Student: How can a small helical binder cover a site where exposed strands mix greasy side chains with charges of both signs?

Tutor: It has to bury the nonpolar parts while giving the polar groups suitable partners. Our target is the immunity protein Imm1 from Glycomyces, and the binder is an 88-residue minibinder. Every structure and change in binding we discuss is a prediction, not a measurement.

Student: The target sequence is: MPDPNPQVKVMFRPDHVDEPLRPRTAAELAAVVDSMIADDDFDHSYATVYFTTSRGDGILLGLGVFARKRLGAILYQGDAGEFYTRGEQPSGREVFYSDFGNARFFPPDAEIDAGLVKAALAALWELDGALPANVRWQQWTDTAH

The binder starts as: NIKEKIQITVNHAIQVAKVGLFLSDDYDDEESEKYKKKFKKNMKEADEILEKAKKSDDEDDLEEILEEIEALLIEVIAILEAFIESQQ

This is the structural model for those sequences.
């Protein structure tokens, strides 16, 4: 019996290590961005998402959120490759997000409106883990390190 | 830039441990619980190594810290591979 839905787990707070979030719809996955923005402990937060497609393929997503500016970025790591979101204006330096105090670096032009991050996550869900076309993507290697 | 290399390696080790936690999350048997504990310990160890690196300005000390986190990364990858094999 096929399972038409992906299986998704998310962590962005320490208590999620034992009890990850399990969004069950595209809307619930997108709402993780809202939860990250509402978390007033962090301006620059990072969520790790493990997205298992209906076919059983694992995709790893990194979600960065800059709460005060309502900006964010996505790192996509799947069989098609590793991609970051591409916005319109560079910040001048690499963007970073705090993953339990550990810096995660993104390209300087990775940030897009948080609403676009949500739309991209919802589209990714509806496409069963494929890279959605409603935002722009780029490949990037962090050579600053 | 040894501090940057330590940071990247810590991030890698933590990401591997998180994948292990995600994969083991649906299982509650005694063996899977042992793996969950190992992944949590690996994350805690990686955090502690990073904090040591942040407090140090001694190049010889930072070289030892880099070796420590590189060893942890190898260990957590091996633990993840062992878990995956145990579930097949």
């Amino acid at each position: 019996m096929p399972d038409p839905n992906p299986q998704v787990k998310v962590m962005f707070r320490p208590d999620h290590v034992d009890e990850p979030l399990r969004p069950r719809t595209a809307a619930e996955l997108a709402a993780v961005v809202d939860s990250m923005i509402a978390d007033d402990d962090f301006d620059h937060s990072y969520a790790t998402v493990y997205f298992t497609t209906s076919r059983g393929d694992g995709i790893l997503l990194g979600l960065g959120v800059f709460a005060r500016k309502r900006l964010g970025a996505i790192l996509y790591q799947g069989d098609a490759g590793e991609f970051y979101t591409r916005g319109e204006q560079p910040s001048g330096r690499e963007v970073f997000y705090s993953d339990f105090g550990n810096a995660r670096f993104f390209p300087p032009d990775a940030e897009i409106d948080a609403g676009l991050v949500k739309a991209a996550l919802a589209a990714l869900w509806e496409l069963d883990g494929a890279l959605p076309a409603n935002v722009r993507w780029q490949q990037w290697t962090d050579t600053a390190h | 830039n040894i501090k940057e290399k330590i940071q990247i390696t810590v991030n890698h080790a933590i990401q591997v441990a998180k994948v292990g936690l995600f994969l083991s999350d649906d299982y509650d048997d005694e063996e899977s619980e042992k793996y969950k504990k190992k992944f949590k310990k690996n994350m805690k160890e990686a955090d502690e190594i990073l904090e040591k690196a942040k407090k140090s300005d001694d190049e010889d000390d930072l070289e030892e810290i880099l070796e420590e986190i590189e060893a942890l990364l190898i260990e957590v990858i091996a633990i993840l591979e062992a878990f995956i094999e145990s579930q097949q």

What does D25E, in the binder's first helix, do?

Tutor: It is expected to hurt badly. Binder D25 forms salt bridges with target K9 and R22 and lies against P20. With glutamate, no reliable bound arrangement emerges. The charge is unchanged, so the extra methylene may be too much for this spot.

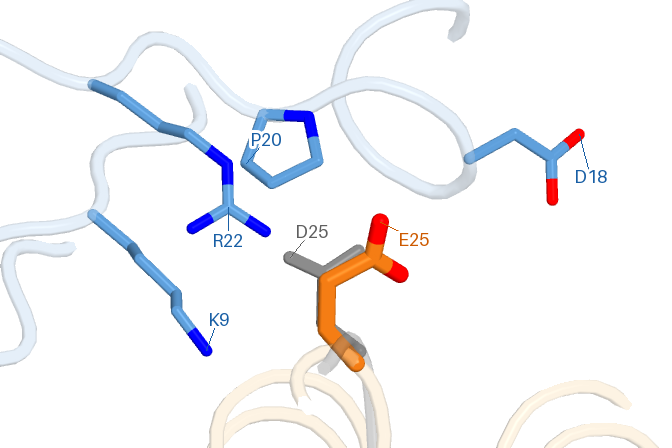
D25E beside target K9, D18, P20 and R22, with the old side chain gray, the new one orange and target residues blue. Only one of the repeated predictions is pictured each time, with dashes for its possible hydrogen bonds; some don't hold up in repeat predictions, and the text doesn't count them.

Student: And N11Y, in the same helix?

Tutor: It is far inferior by the score. Binder N11 hydrogen-bonds to the backbone of target A103, and its own backbone bonds to R104. The variant cannot be placed with confidence, perhaps because a bulky ring cannot replace a small amide so near the target's strand.

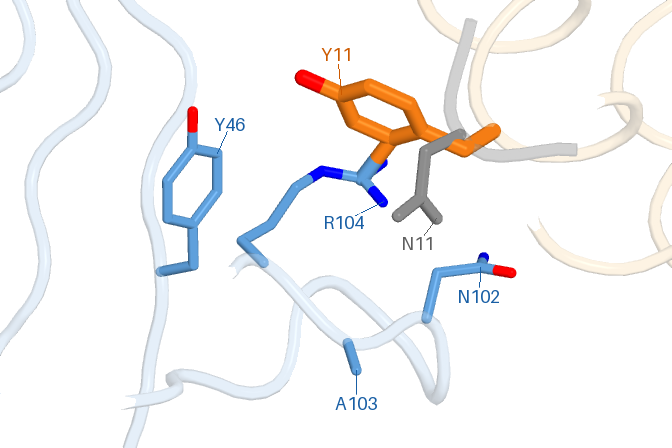
N11Y with target Y46, N102, A103 and R104.

Student: What about Q15E, one turn along?

Tutor: It outperforms the parent sequence in silico. Glutamine rests on target L60 and hydrogen-bonds to Q77 and R104. Glutamate loses the Q77 bond but keeps the L60 contact and forms a salt bridge with R104, which probably explains the gain. Q15E is carried forward.

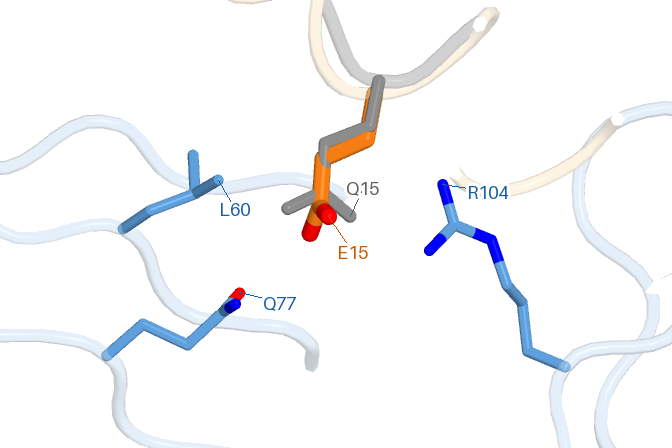
Q15E with target L60, Q77 and R104.

Student: What does K52R do in the second helix?

Tutor: It is level by the score. Neither side chain makes a lasting contact with the target, and the charge is the same. K52 stays.

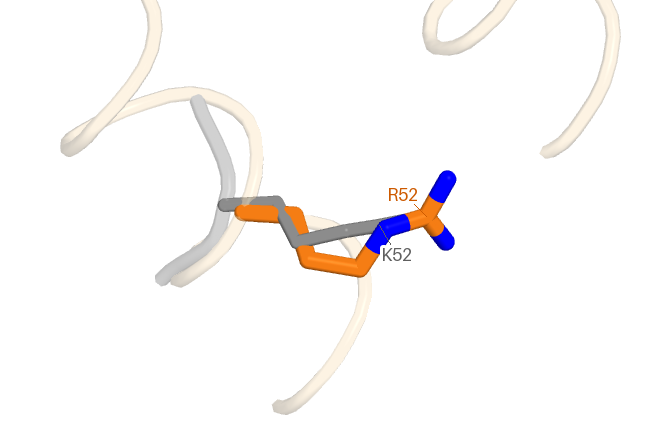
K52R, with no target residue near enough to draw.

Student: And D26P, back in the first helix?

Tutor: It underperforms severely in silico. In the parent sequence, D26 pairs with target K9 and R22, whereas the variant has no dependable docking. Proline removes the charge and may also distort the helix.

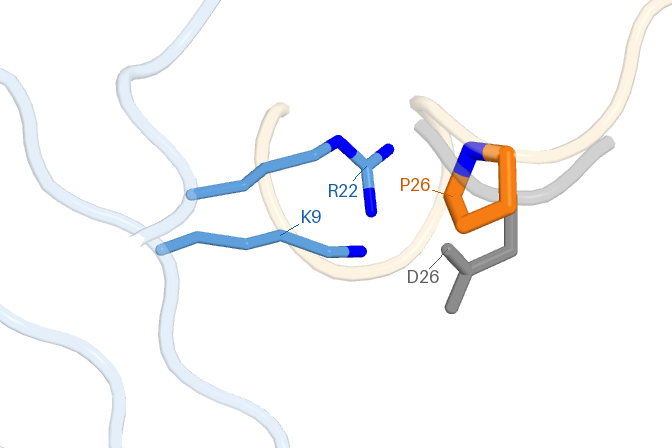
D26P laid onto the earlier design's pose, with target K9 and R22.

Student: How does L50Q fare in the second helix?

Tutor: It is superior by the score. Leucine sits against target N102, while glutamine only grazes it. Elsewhere, binder Q7 gains packing and a hydrogen bond with N102, and N11 loses its backbone bond to R104. A polar residue may suit this polar edge better, though the benefit could be indirect. L50Q joins the parent sequence.

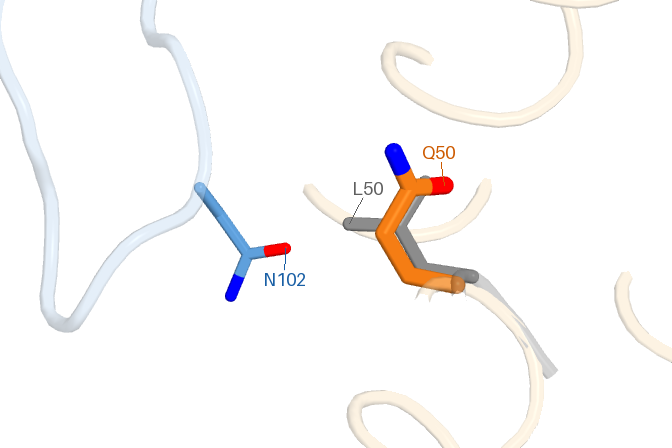
L50Q with target N102.

Student: What happens with F22I?

Tutor: It is expected to hurt greatly. From the first helix, F22 spreads over target K9, V10, M11, T48 and Y50, and its backbone hydrogen-bonds to K9. Isoleucine yields no trustworthy complex. It is hydrophobic too, but its smaller, branched shape probably cannot cover what the flat ring does.

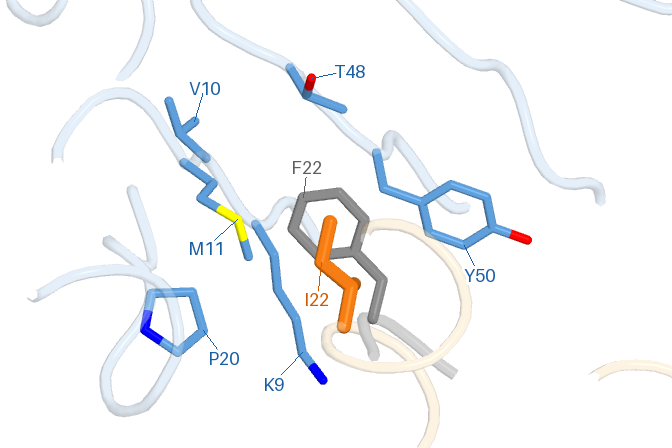
F22I with target K9, V10, M11, P20, T48 and Y50.

Student: And its neighbour, L21R?

Tutor: That variant is far inferior by the score. Leucine just brushes target V17, whereas arginine hydrogen-bonds to the backbone of V17 and D18. Binder E4 and M43 also gain contacts, but Q7 lets go of target N102 and F105. The contacts do not clearly explain so large a drop, and they show that added hydrogen bonds guarantee nothing.

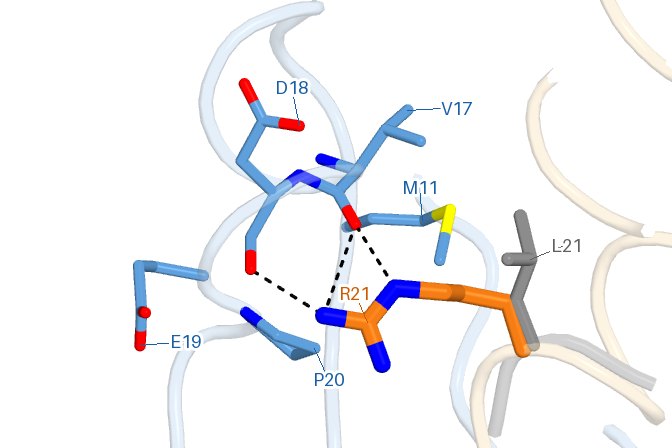
L21R with target M11, V17, D18, E19 and P20.

Student: What about D26I?

Tutor: It underperforms heavily in silico, with no convincing bound position. Isoleucine cannot make aspartate's salt bridges to target K9 and R22. It lacks proline's backbone constraint, so the lost charge looks like the shared problem.

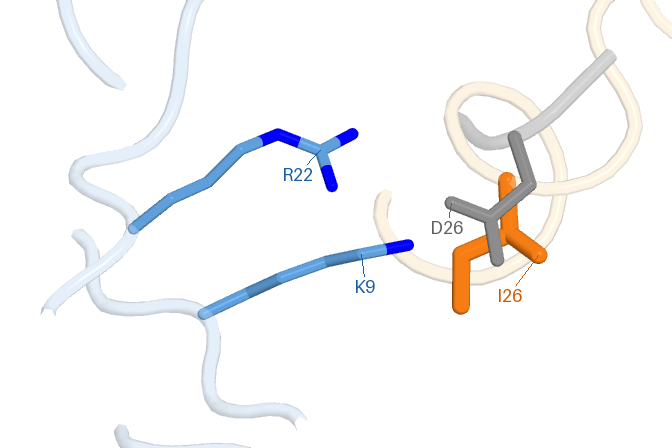
D26I laid onto the earlier design's pose, with target K9 and R22.

Student: What does E15Q do, restoring the original residue?

Tutor: It is expected to hurt a lot. The contact with target L60 remains, but the R104 salt bridge goes. Binder Q7 also loses N102 and F105, while N11 regains its backbone bond. The two side chains are nearly the same size, which points to charge.

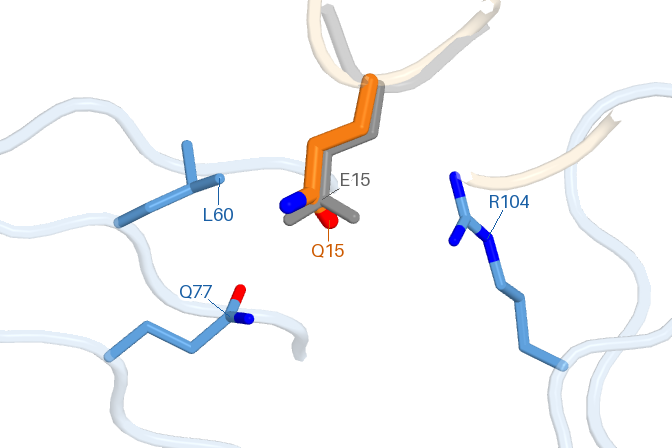
E15Q with target L60, Q77 and R104.

Student: And K18L, in the middle of the first helix?

Tutor: It is far inferior by the score, and its placement is uncertain. Binder K18 lays its chain on target M11 and T48, hydrogen-bonds to T48 and pairs with D99. Leucine would remove a like charge near R104, but losing both polar interactions apparently costs much more.

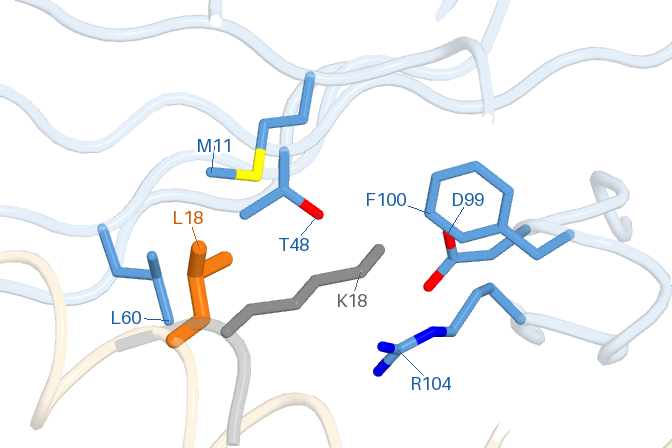
K18L with target M11, T48, L60, D99, F100 and R104.

Student: How about K40Y, in the second helix?

Tutor: It underperforms by a wide margin in silico. Both side chains touch target V17, but only lysine forms a salt bridge with D18. Binder Q7 and I8 also lose contact with F105. Packing alone seems a poor replacement for that charge pair.

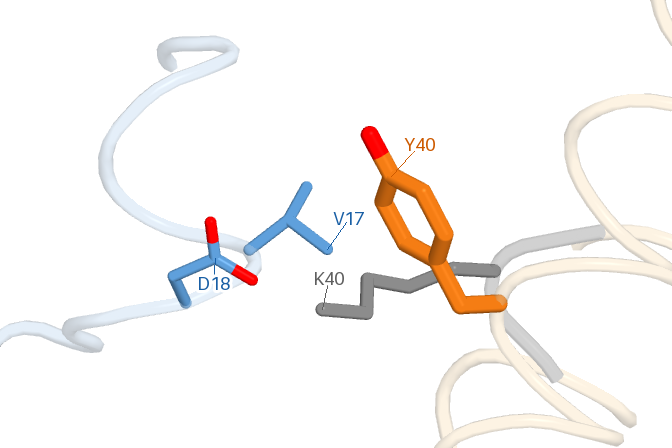
K40Y with target V17 and D18.

Student: What does Q7D do, early in the first helix?

Tutor: It is expected to hurt severely. Glutamine hydrogen-bonds to target N102 and the A103 backbone, and lies against F105. Aspartate holds no steady contact. Binder D47 also loses its bond to N102 and I8 leaves F105, though E4 picks up H145. A short acid may be poorly suited to this edge.

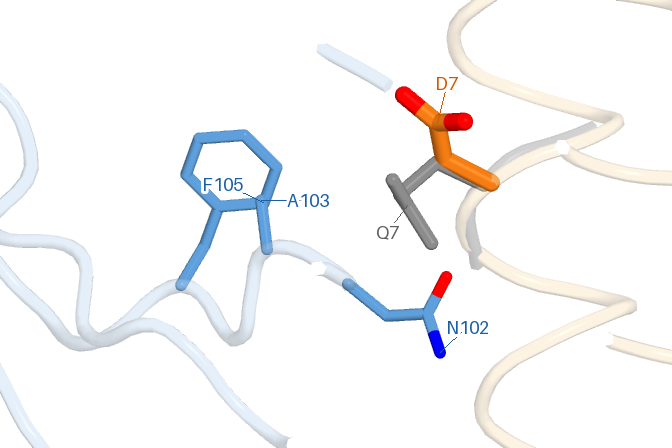
Q7D with target N102, A103 and F105.

Student: And D26K?

Tutor: It is far inferior by the score, again without a credible complex. Lysine puts a positive charge where aspartate pairs with target K9 and R22, so repulsion is likely. All three replacements fit a need for an acid here.

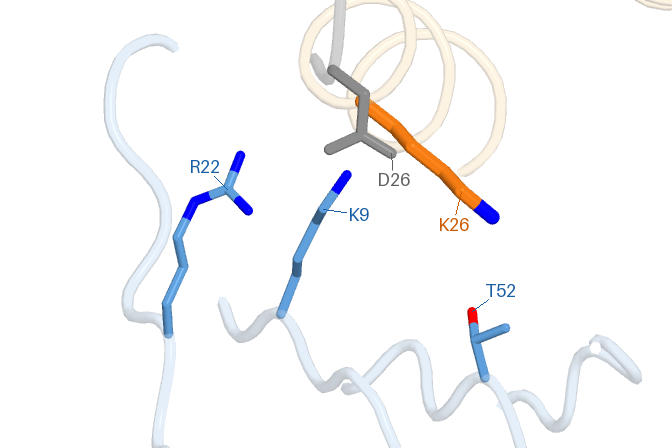
D26K laid onto the earlier design's pose, with target K9, R22 and T52.

Student: What about E15L?

Tutor: It underperforms in silico, plainly though less than E15Q. Leucine still touches target L60 but cannot pair with R104. Binder Q7 and I8 lose some packing, and N11 regains its backbone bond. Nonpolar contact with L60 may compensate in part for the missing charge.

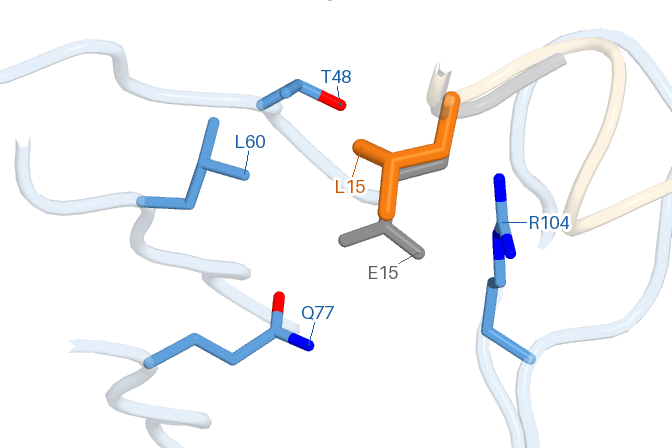
E15L with target T48, L60, Q77 and R104.

Student: And E15D?

Tutor: It outperforms the parent sequence in silico. Aspartate keeps both the L60 contact and the R104 salt bridge, despite sitting near the target's negative D99. Binder N11 recovers its backbone bond to R104, V19 gains Y50 and F22 gains P20, while Q7 loses its hold on N102 and F105. The shorter acid may let the helix settle more snugly. E15D is carried forward.

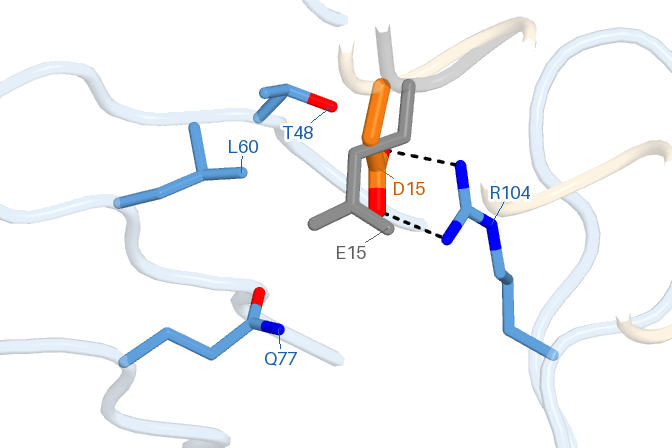
E15D with target T48, L60, Q77 and R104.

Student: What does Q7R do on that parent sequence?

Tutor: It is expected to make little difference. Q7 now only skims target N102 and A103. Arginine reaches F105, but binder N11 loses its backbone bond to R104, and the two effects may cancel. Q7 stays.

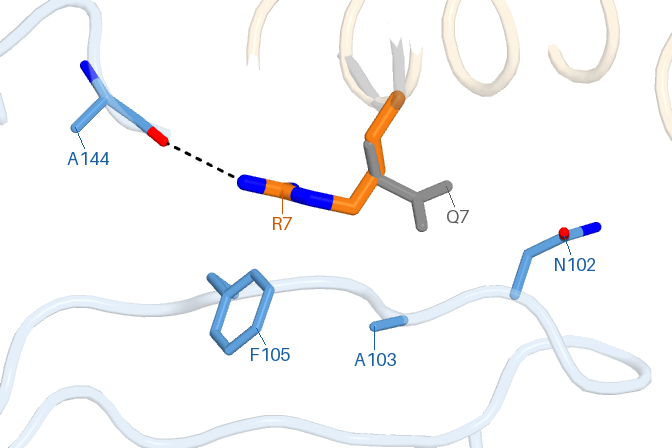
Q7R with target N102, A103, F105 and A144.

Student: Which design comes out best overall?

Tutor: The one carrying Q15D and L50Q relative to the start. It is far superior to the start by the score, and its interface is predicted with confidence. Its sequence is: NIKEKIQITVNHAIDVAKVGLFLSDDYDDEESEKYKKKFKKNMKEADEIQEKAKKSDDEDDLEEILEEIEALLIEVIAILEAFIESQQ

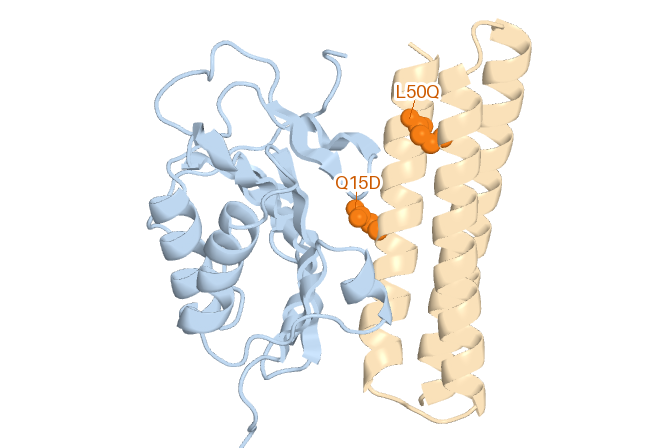
The final complex, with the target pale blue, the binder pale orange and the side chains changed by Q15D and L50Q as orange spheres.

Student: So what does this target want from a binder?

Tutor: The predictions favor a helix with a nonpolar centre and well-placed charges. Binder F22 supplies an aromatic ring over target M11, T48 and Y50, supported by V19 and L23, which are untested. Around it, they favor aspartates at 25 and 26 facing target K9 and R22, and an acid at 15, preferably aspartate, facing R104. Lysines at 18 and 40 pair with target D99 and D18, and a small amide at 11 meets the A103 backbone. Near target N102, binder D47 makes a hydrogen bond and glutamine is preferred to leucine at 50.

The predictions argue against trading those salt bridges for neutral or reversed charges, lengthening D25, enlarging N11, or placing isoleucine at 22, arginine at 21 or aspartate at 7. Matching the charge appears to be only part of the task, since one methylene can change the predicted result in either direction.